# Designing a minibinder for a helical face on a DUF1919 protein

The target is a DUF1919 domain-containing protein from Lactobacillales, and the sequence used here may be one domain of a longer protein. DUF stands for "domain of unknown function".

Target sequence: MEILNKIKNSMIYSTASLRRSKLSNPNITIISNNCWGGMVSKSFGLRYNSPTAGLFIMSDDYIIFLNDLENYLKEKLVFIDPKDSKHSEYFRKKNIEVNYPVGLLKDIEIFFVHYASEEEAKKKWERRTKRVDLNNLLVKISEQNDFTSKTLEDFSALKYDKKIAFVGSDYKGKEVHRVVKFKKNEDKDLDINAEPRITKAMIDLINR

The binder is a 77-residue minibinder built largely from helices.

Starting binder sequence: MLTLREMVAGIKKLSPEEQEELIEFVAEEAEEVGYVTDLEGSKEQLREVFERLDKGEITEEEAAEKIRKLAGFDPSQ

Predicted structure:
Amino acid sequence: MEILNKIKNSMIYSTASLRRSKLSNPNITIISNNCWGGMVSKSFGLRYNSPTAGLFIMSDDYIIFLNDLENYLKEKLVFIDPKDSKHSEYFRKKNIEVNYPVGLLKDIEIFFVHYASEEEAKKKWERRTKRVDLNNLLVKISEQNDFTSKTLEDFSALKYDKKIAFVGSDYKGKEVHRVVKFKKNEDKDLDINAEPRITKAMIDLINR
Amino acid sequence: MLTLREMVAGIKKLSPEEQEELIEFVAEEAEEVGYVTDLEGSKEQLREVFERLDKGEITEEEAAEKIRKLAGFDPSQ
Repeated sequence: MEILNKIKNSMIYSTASLRRSKLSNPNITIISNNCWGGMVSKSFGLRYNSPTAGLFIMSDDYIIFLNDLENYLKEKLVFIDPKDSKHSEYFRKKNIEVNYPVGLLKDIEIFFVHYASEEEAKKKWERRTKRVDLNNLLVKISEQNDFTSKTLEDFSALKYDKKIAFVGSDYKGKEVHRVVKFKKNEDKDLDINAEPRITKAMIDLINR
Repeated sequence: MLTLREMVAGIKKLSPEEQEELIEFVAEEAEEVGYVTDLEGSKEQLREVFERLDKGEITEEEAAEKIRKLAGFDPSQ
């Protein structure tokens, strides 16, 4: 139920200072393909040490991004008309309206779903990118949009020490957390509220 | 993000089953972070607040203050 989840999330964020004491690694940089990373930071009362907050990146683009993360973080963020997105046919087919800024880093697109303007998105991306600690990363992917079994294989092959994949489908790969709840639609996108954020397993992963 | 006032108004819209789920969630999280040591007592206090709110025996503002203290919300923000 949407109201219940909104209340639960608000209560988590309102008690974040109590939860922060469980972290030995509060300066972690969380790289995420959806809003989960920002939600984790908020749940523990952390500063956003990553530009990947309040946004999403399509699965194929995210793999490209992660394969050359340092260089992509150095690329100039520019903005395009949503109609010119290489993903525009996907959105049209799914009846998804893109009424938020669409960023472009070289050949990957970033959908700034929780930003009111290109100016806000650019300012926060640039500021938060400066906070990235490439030696202290948690890299996360969730099954959504154009995600396939190949996406998971490519993610699993990446050489990040701390990485985690949330999936709803039955993938027998390592470093997956099976989340059995999809949104009620044909897209088979995970319900982000079902992705664990504050569990002992997540705390241990951050602290590891 | 709901304000505390909006959370309290939302509680009144929940089914009894949803209210119990929320009570258990709040109490268990407060115990997990070390704010509460008496888990069942915390659940009972939250349940009483929800019941009195639903019956109109306390105002939304009174319920909000009780919930803030039971859940461990930051008092200085």

The site is mostly one face of a helical stretch near the start of the target. Target residues I3, L4, I7, M11, I12 and L18 supply greasy surface, with S10, S14 and T15 adding small polar groups among them. Positive charges border this strip: K8, R19 and K22, with K200 nearby. I198 and I203 come from further along the chain.

The starting binder covers the strip mainly with its second helix. Its L22, F25, V26 and V33 pack against the target, while E21 pairs with target K8 and E29 with target R19. Binder M1, L2, M7 and L14 cover the early part of the strip, and F73, in the closing loop, sits over M11, S14 and T15.

Every structure and every outcome below comes from computation; nothing here has been measured in a laboratory. Each design changes the incumbent, meaning the best design so far, and replaces it only if it is predicted to bind better.

## A71V

This substitution enlarges a small side chain on the binder's fourth helix. The model renders the binder less sticky toward the target, so the starting design remains the incumbent. A71 only grazes target T15, and the valine version has no reliably predicted placement from which to read new contacts. A likely reason is size: valine's extra bulk may not fit where alanine does.

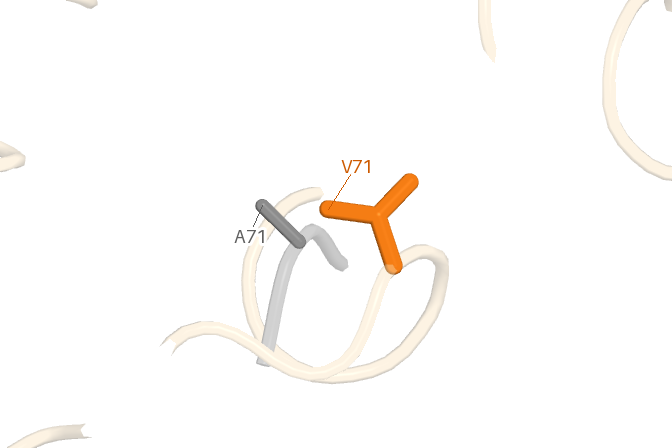
Close-up of A71V, with the old side chain in gray and the new one in orange; no target residue is close enough to be drawn. Each close-up shows one of several predicted models, with close polar atoms joined by dashes; the text goes by what most predictions agree on, which may be fewer bonds.

## G72S

The next residue along, in the loop after helix 4, changes from glycine to serine. Set against the incumbent, this variant's predicted binding is inferior, and the starting design stays in place. G72 lies at the edge of target S14, T15 and L18. Serine is small and polar, but it is still larger than glycine, and that added size may be unwelcome here. The variant's docking is too uncertain to show where the serine goes.

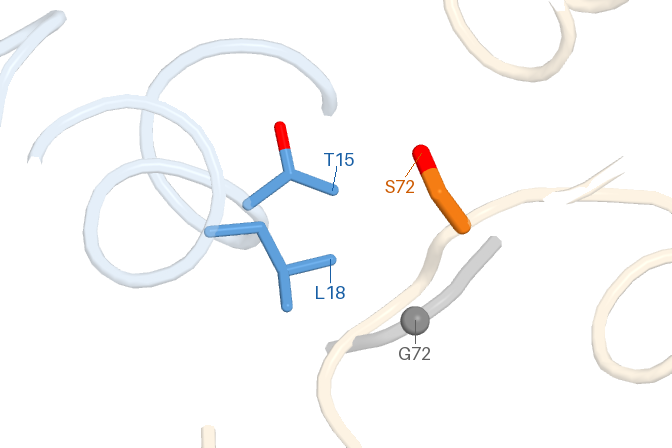
Close-up of G72S beside target residues T15 and L18.

## M7I + F25Y + E29L + F73I

Four substitutions arrive together: one on helix 1, two on helix 2 and one in the closing loop. The takeaway is that predicted binding improves, and this design becomes the incumbent. I7 keeps the methionine's contacts with target I7, S10 and M11, and Y25 still covers K8 and I12. L29 gives up E29's salt bridge with R19 and its contact with I198, packing on M11 and I12 instead. I73 touches S14 alone, where F73 also reached M11 and T15. Trading a charge for a greasy side chain beside M11 and I12 may help, but the four changes cannot be separated.

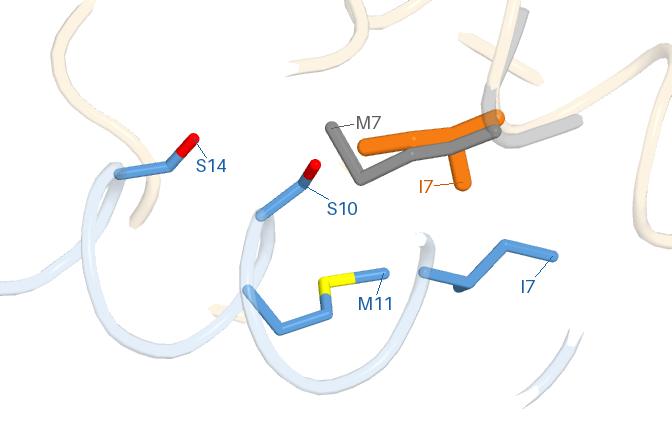
Close-up of M7I beside target residues I7, S10, M11 and S14.

## M1L + L22Q + L29F + Q77M

These substitutions touch both ends of the chain and two helix 2 positions. With them in place, predicted binding falls sharply, and the incumbent is kept. L22 had packed on target L4 and I7, and L29 on M11 and I12; the new complex is not placed with enough confidence to say what replaces those contacts. Glutamine is a polar substitute for leucine on a greasy surface, which may contribute. The larger phenylalanine and the two terminal changes could matter too.

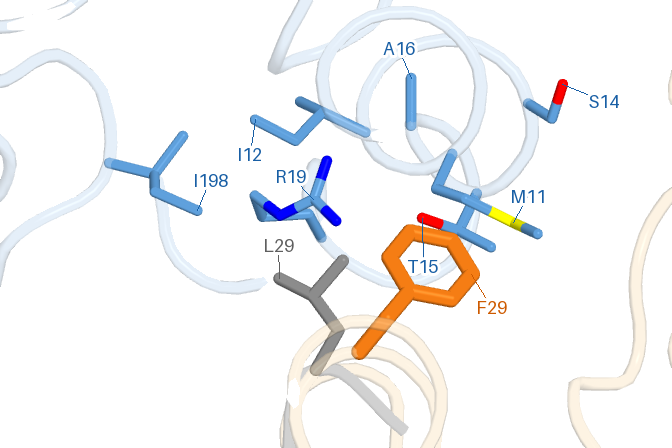
Close-up of L29F laid onto the earlier design's pose, with target residues M11, I12, S14, T15, A16, R19 and I198.

## V26A + E48D + E61A + A71L

Here two substitutions lie at or near the interface, V26A and A71L, and two lie away from it. Predicted binding to the target is unaltered, so the incumbent stays. A26 still packs on target M11 despite being smaller, and L71 now reaches M11 as well. Binder L22 also gains contact with M11. Extra greasy contact from L71 may offset the smaller side chain at 26, though the set offers no way to check that.

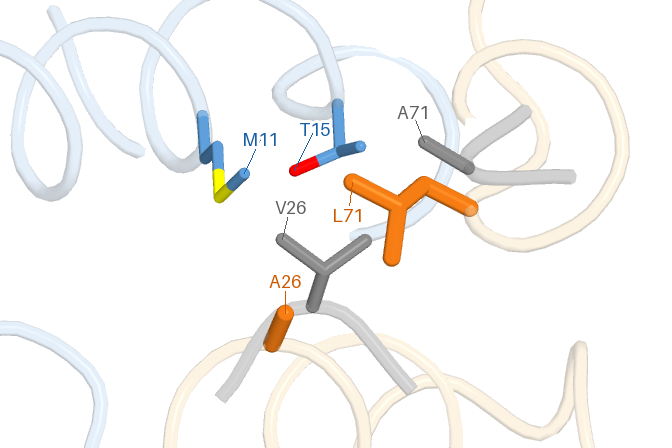
Close-up of A71L and V26A beside target residues M11 and T15.

## V33N

One helix 2 residue changes from greasy valine to polar asparagine. The substitution makes the binder stickier toward the target in the model's ranking, and it is carried forward. V33 packed on target L18 and R19. N33 keeps the L18 contact and adds hydrogen bonds to T15 and R19. Since this is the only change, the gain belongs to it, and the likely reason is that asparagine can satisfy polar neighbors that valine cannot.

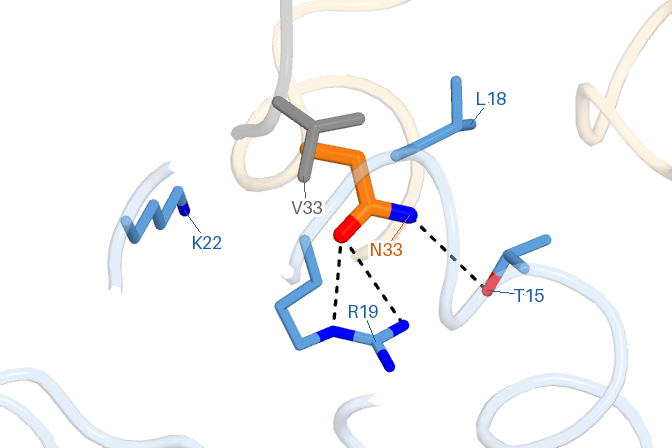
Close-up of V33N beside target residues T15, L18, R19 and K22.

## I67K

A greasy residue on helix 4 becomes a positively charged lysine. Compared with the incumbent, the variant's predicted binding is far inferior, and the incumbent holds. I67 makes only marginal contact with target M11, so lost contact area alone explains little. Placing a charge near a greasy residue, on a binder facing several target lysines, is a plausible cause. The model does not settle on a dependable pose for the variant.

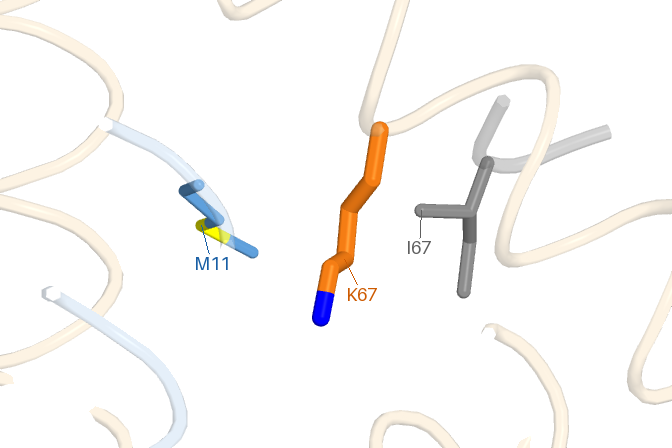
Close-up of I67K beside target residue M11.

## L22M + L29A + N33R

Three helix 2 positions change at once. The takeaway is that predicted binding deteriorates badly, leaving the incumbent unchanged. In the incumbent, L22 packs on L4 and I7, L29 on M11 and I12, and N33 bonds to T15 and R19. No trustworthy arrangement emerges for the replacements. Alanine offers less greasy surface than leucine, and arginine brings a positive charge toward target R19; either could hurt, and the set does not say which does.

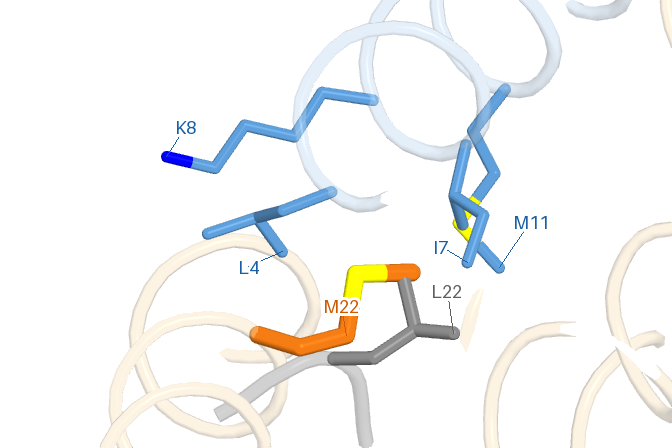
Close-up of L22M beside target residues L4, I7, K8 and M11.

## E48D + T59S + A71L

Two of these substitutions, E48D and T59S, sit away from the target, while A71L is at its edge. Predicted binding falls steeply, and the incumbent remains. L71 packs on target M11, as it did in the earlier set containing A71L, but the marginal contacts A71 had with T15 and L18 disappear. The added contact with M11 is evidently not enough to secure a good prediction. The contacts do not explain the size of the drop.

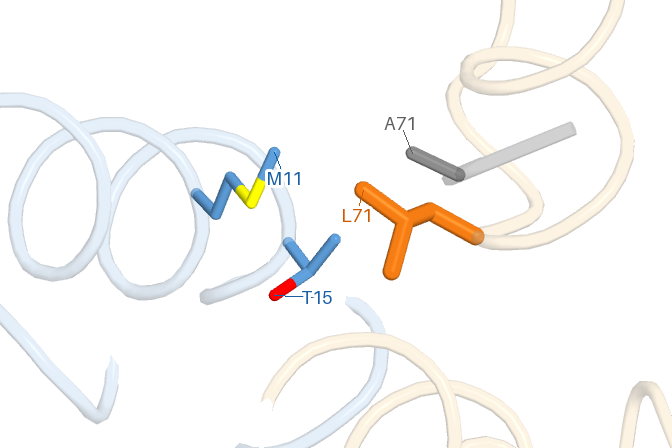
Close-up of A71L beside target residues M11 and T15.

## E31L + E48D

A helix 2 glutamate becomes leucine, and E48D appears again on helix 3. Following these changes, predicted binding is enhanced, and the pair joins the incumbent. Neither position has lasting contact with the target before or after, so the interface offers no explanation. One possibility is that removing a negative charge at 31 suits the binder itself, but that is a guess, and the two changes are not separated.

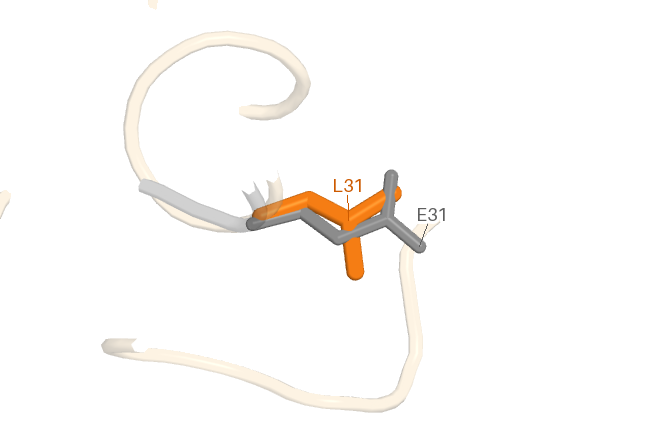
Close-up of E31L; no target residue is close enough to be drawn.

## Y25D + A71N + I73Y + Q77H

One helix 2 residue, one helix 4 residue and two near the end of the chain change together. The model finds the binder much less sticky toward the target, and the incumbent stays. D25 forms a salt bridge with target K8 but loses Y25's packing on I12. Y73 still packs on S14. Elsewhere, binder I7 loses S10 and N33 loses its bond to R19. Aspartate cannot replace an aromatic ring's greasy surface, which may outweigh the new charge pairing.

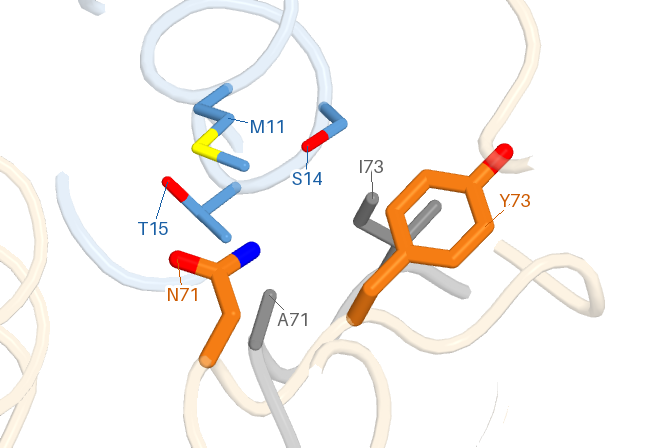
Close-up of I73Y and A71N beside target residues M11, S14 and T15.

## L2F

A leucine near the start of the binder becomes the larger, aromatic phenylalanine. Its predicted binding is indistinguishable from the incumbent's, so the incumbent is retained. F2 still packs on target K6 and I7, and its backbone keeps the hydrogen bond to S10. Binder K13 and L14 both gain contact with I3. Both side chains at position 2 are greasy, which probably explains why the exchange is tolerated.

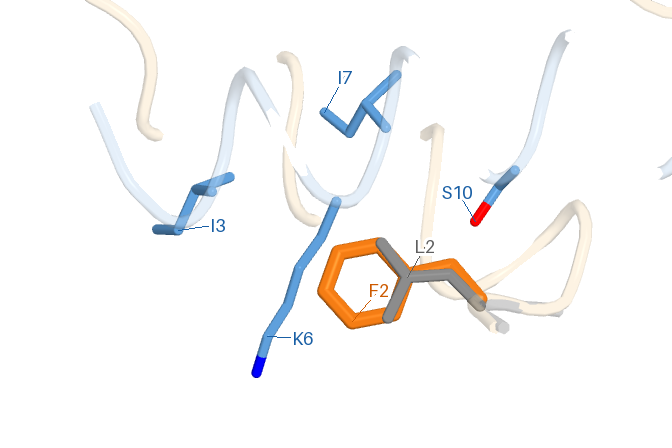
Close-up of L2F beside target residues I3, K6, I7 and S10.

## M1G + Y25F + E32H

The first residue loses its side chain, position 25 returns to phenylalanine, and a helix 2 glutamate becomes histidine. The takeaway is that predicted binding improves, and all three changes are carried forward. G1 gives up most of M1's contact, while F25 packs on K8 and I12 just as Y25 did. H32 keeps the backbone hydrogen bond to K22, and its side chain adds a bond to the backbone of I198 and packs on that residue. Those new contacts are a plausible source of the gain, though the other two changes may share in it.

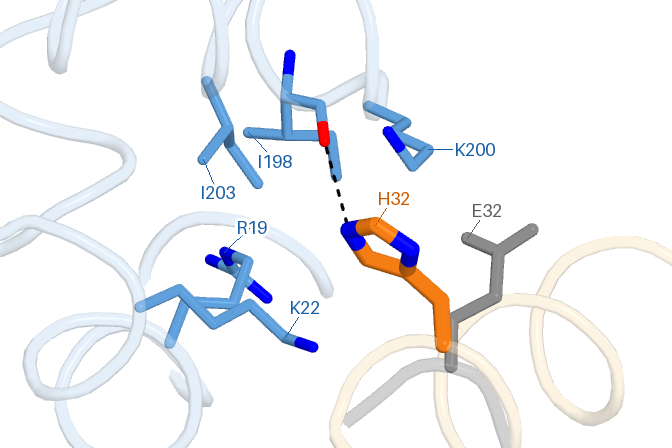
Close-up of E32H beside target residues R19, K22, I198, K200 and I203.

## I7V + I11M + L14W + G72Q

Three substitutions fall in or just after helix 1, and the fourth returns to the glycine at 72. With all four present, predicted binding drops heavily, and the incumbent is kept. I7 packs on target I7 and M11, and L14 on L4; I11 and G72 sit at the margin. Tryptophan and glutamine are much larger than the residues they replace, so crowding is a reasonable suspicion. The variant has no well-defined docking to test it against.

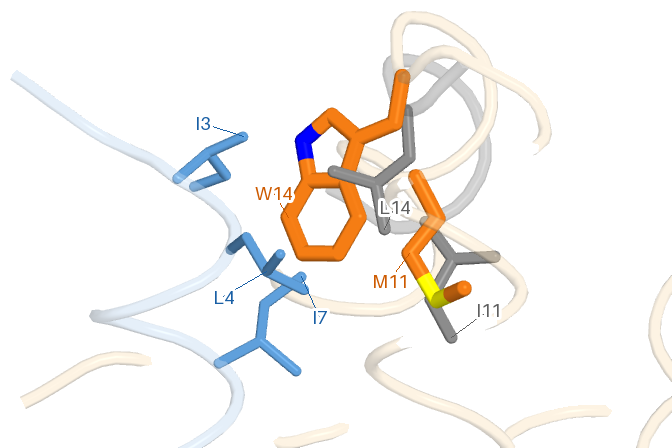
Close-up of L14W and I11M laid onto the earlier design's pose, with target residues I3, L4 and I7.

## F25Y + I73F

Both positions return to side chains seen in earlier designs. Following the pair, predicted binding is greatly reduced, so the incumbent stands. Y25 keeps the contacts with K8 and I12. F73 regains M11 and T15 alongside S14, yet binder I7 loses M11. More contact at 73 therefore does not bring a better prediction. The larger ring may disturb its surroundings, but the contacts give no firm reason.

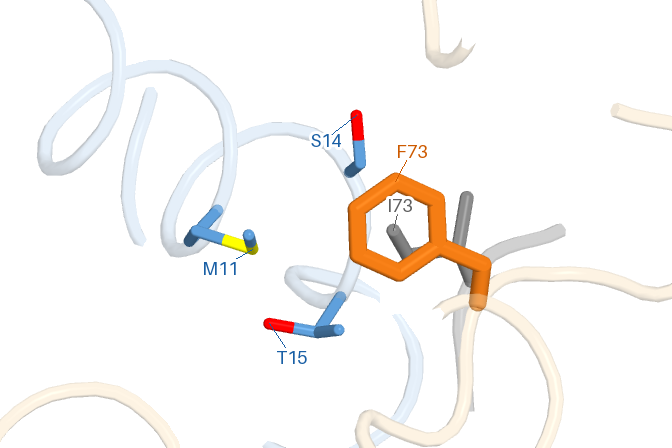
Close-up of I73F beside target residues M11, S14 and T15.

## H32Y

Histidine on helix 2 becomes tyrosine, with nothing else changed. The binder is predicted to be no more or less sticky toward the target, and the incumbent remains. Y32 keeps both hydrogen bonds, its backbone to K22 and its side chain to the backbone of I198. It exchanges packing on I198 for packing on R19 and K22. Both residues are aromatic and can hydrogen-bond, which fits the even result.

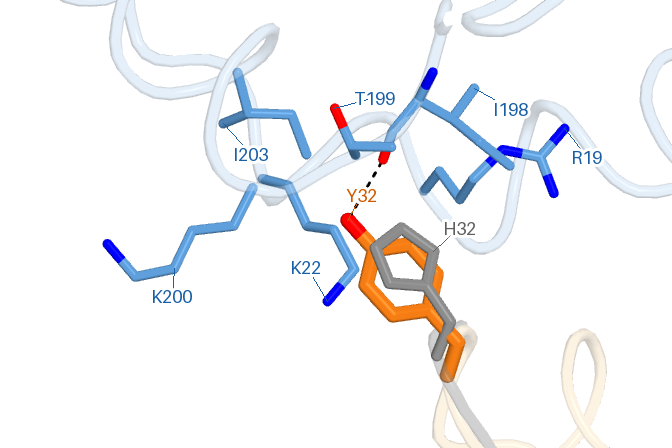
Close-up of H32Y beside target residues R19, K22, I198, T199, K200 and I203.

## L2N + L29A + A71V + I73L

These four substitutions span the interface from the first loop to the last. Against the incumbent, the variant's predicted binding is far inferior, and it is not carried forward. N2 and A29 have no lasting target contact, so the packing on K6, I7, M11 and I12 goes, as does the backbone bond to S10. H32 loses I198, and N33 loses its bond to T15. Replacing leucine with polar asparagine and small alanine probably weakens the greasy contact, though no single change can be blamed.

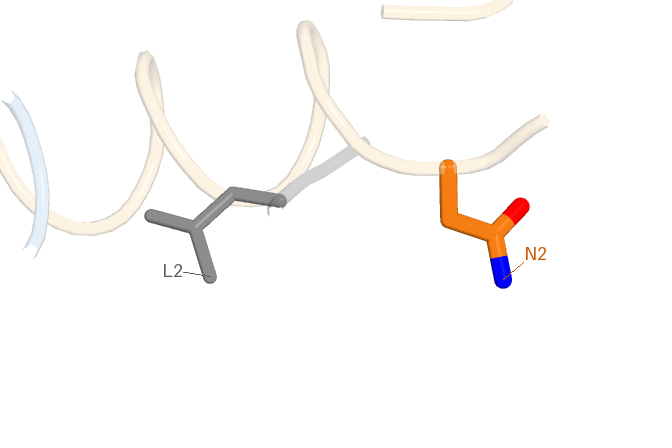
Close-up of L2N, with the old binder laid onto the new pose; no target residue is close enough to be drawn.

## The best design

The best design overall is the one that became the incumbent with M1G + Y25F + E32H. It is predicted to bind far better than the starting binder, and its modelled interface is confident.

Final binder sequence: GLTLREIVAGIKKLSPEEQEELIEFVAELALHNGYVTDLEGSKEQLRDVFERLDKGEITEEEAAEKIRKLAGIDPSQ

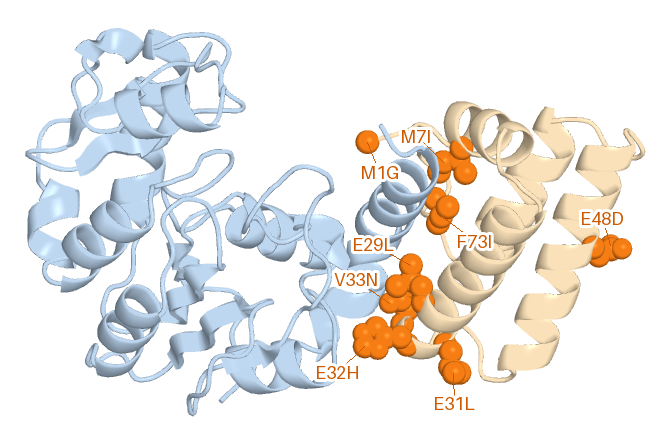
The whole final complex, with the target in pale blue, the binder in pale orange and the side chains that differ from the start shown as orange spheres.

## What this target wants from a binder

The predictions favor a greasy core on helix 2, flanked by polar groups where the target turns polar. Binder L22, F25, V26 and L29 cover target L4, I7, M11 and I12. Leucine looks best kept at 22 and 29, since every set that replaced either one fell far behind, although always with other changes present. Position 25 suits an aromatic residue: phenylalanine and tyrosine make the same contacts, while aspartate appeared only in a much weaker set. E21 pairs with target K8 throughout the accepted designs and was never varied.

Further along helix 2, polar side chains serve well. Asparagine at 33 has the clearest support, having improved the prediction alone by reaching T15 and R19. At 32, histidine and tyrosine rank alike, and both reach the backbone of I198.

On the early part of the strip, position 2 accepts leucine or phenylalanine, while asparagine came with a steep loss. Isoleucine at 7 and leucine at 14 belong to the best design, but neither has been tested alone.

Around 67, 71 and 72, restraint is favored. Lysine at 67 is strongly disfavored, and valine at 71 and serine at 72 each do worse alone. Leucine at 71 is less clear, level in one set and far behind in another. Isoleucine at 73 is the safer choice, since the sets replacing it fell well back even when contacts increased. More contact is not, by itself, a better design.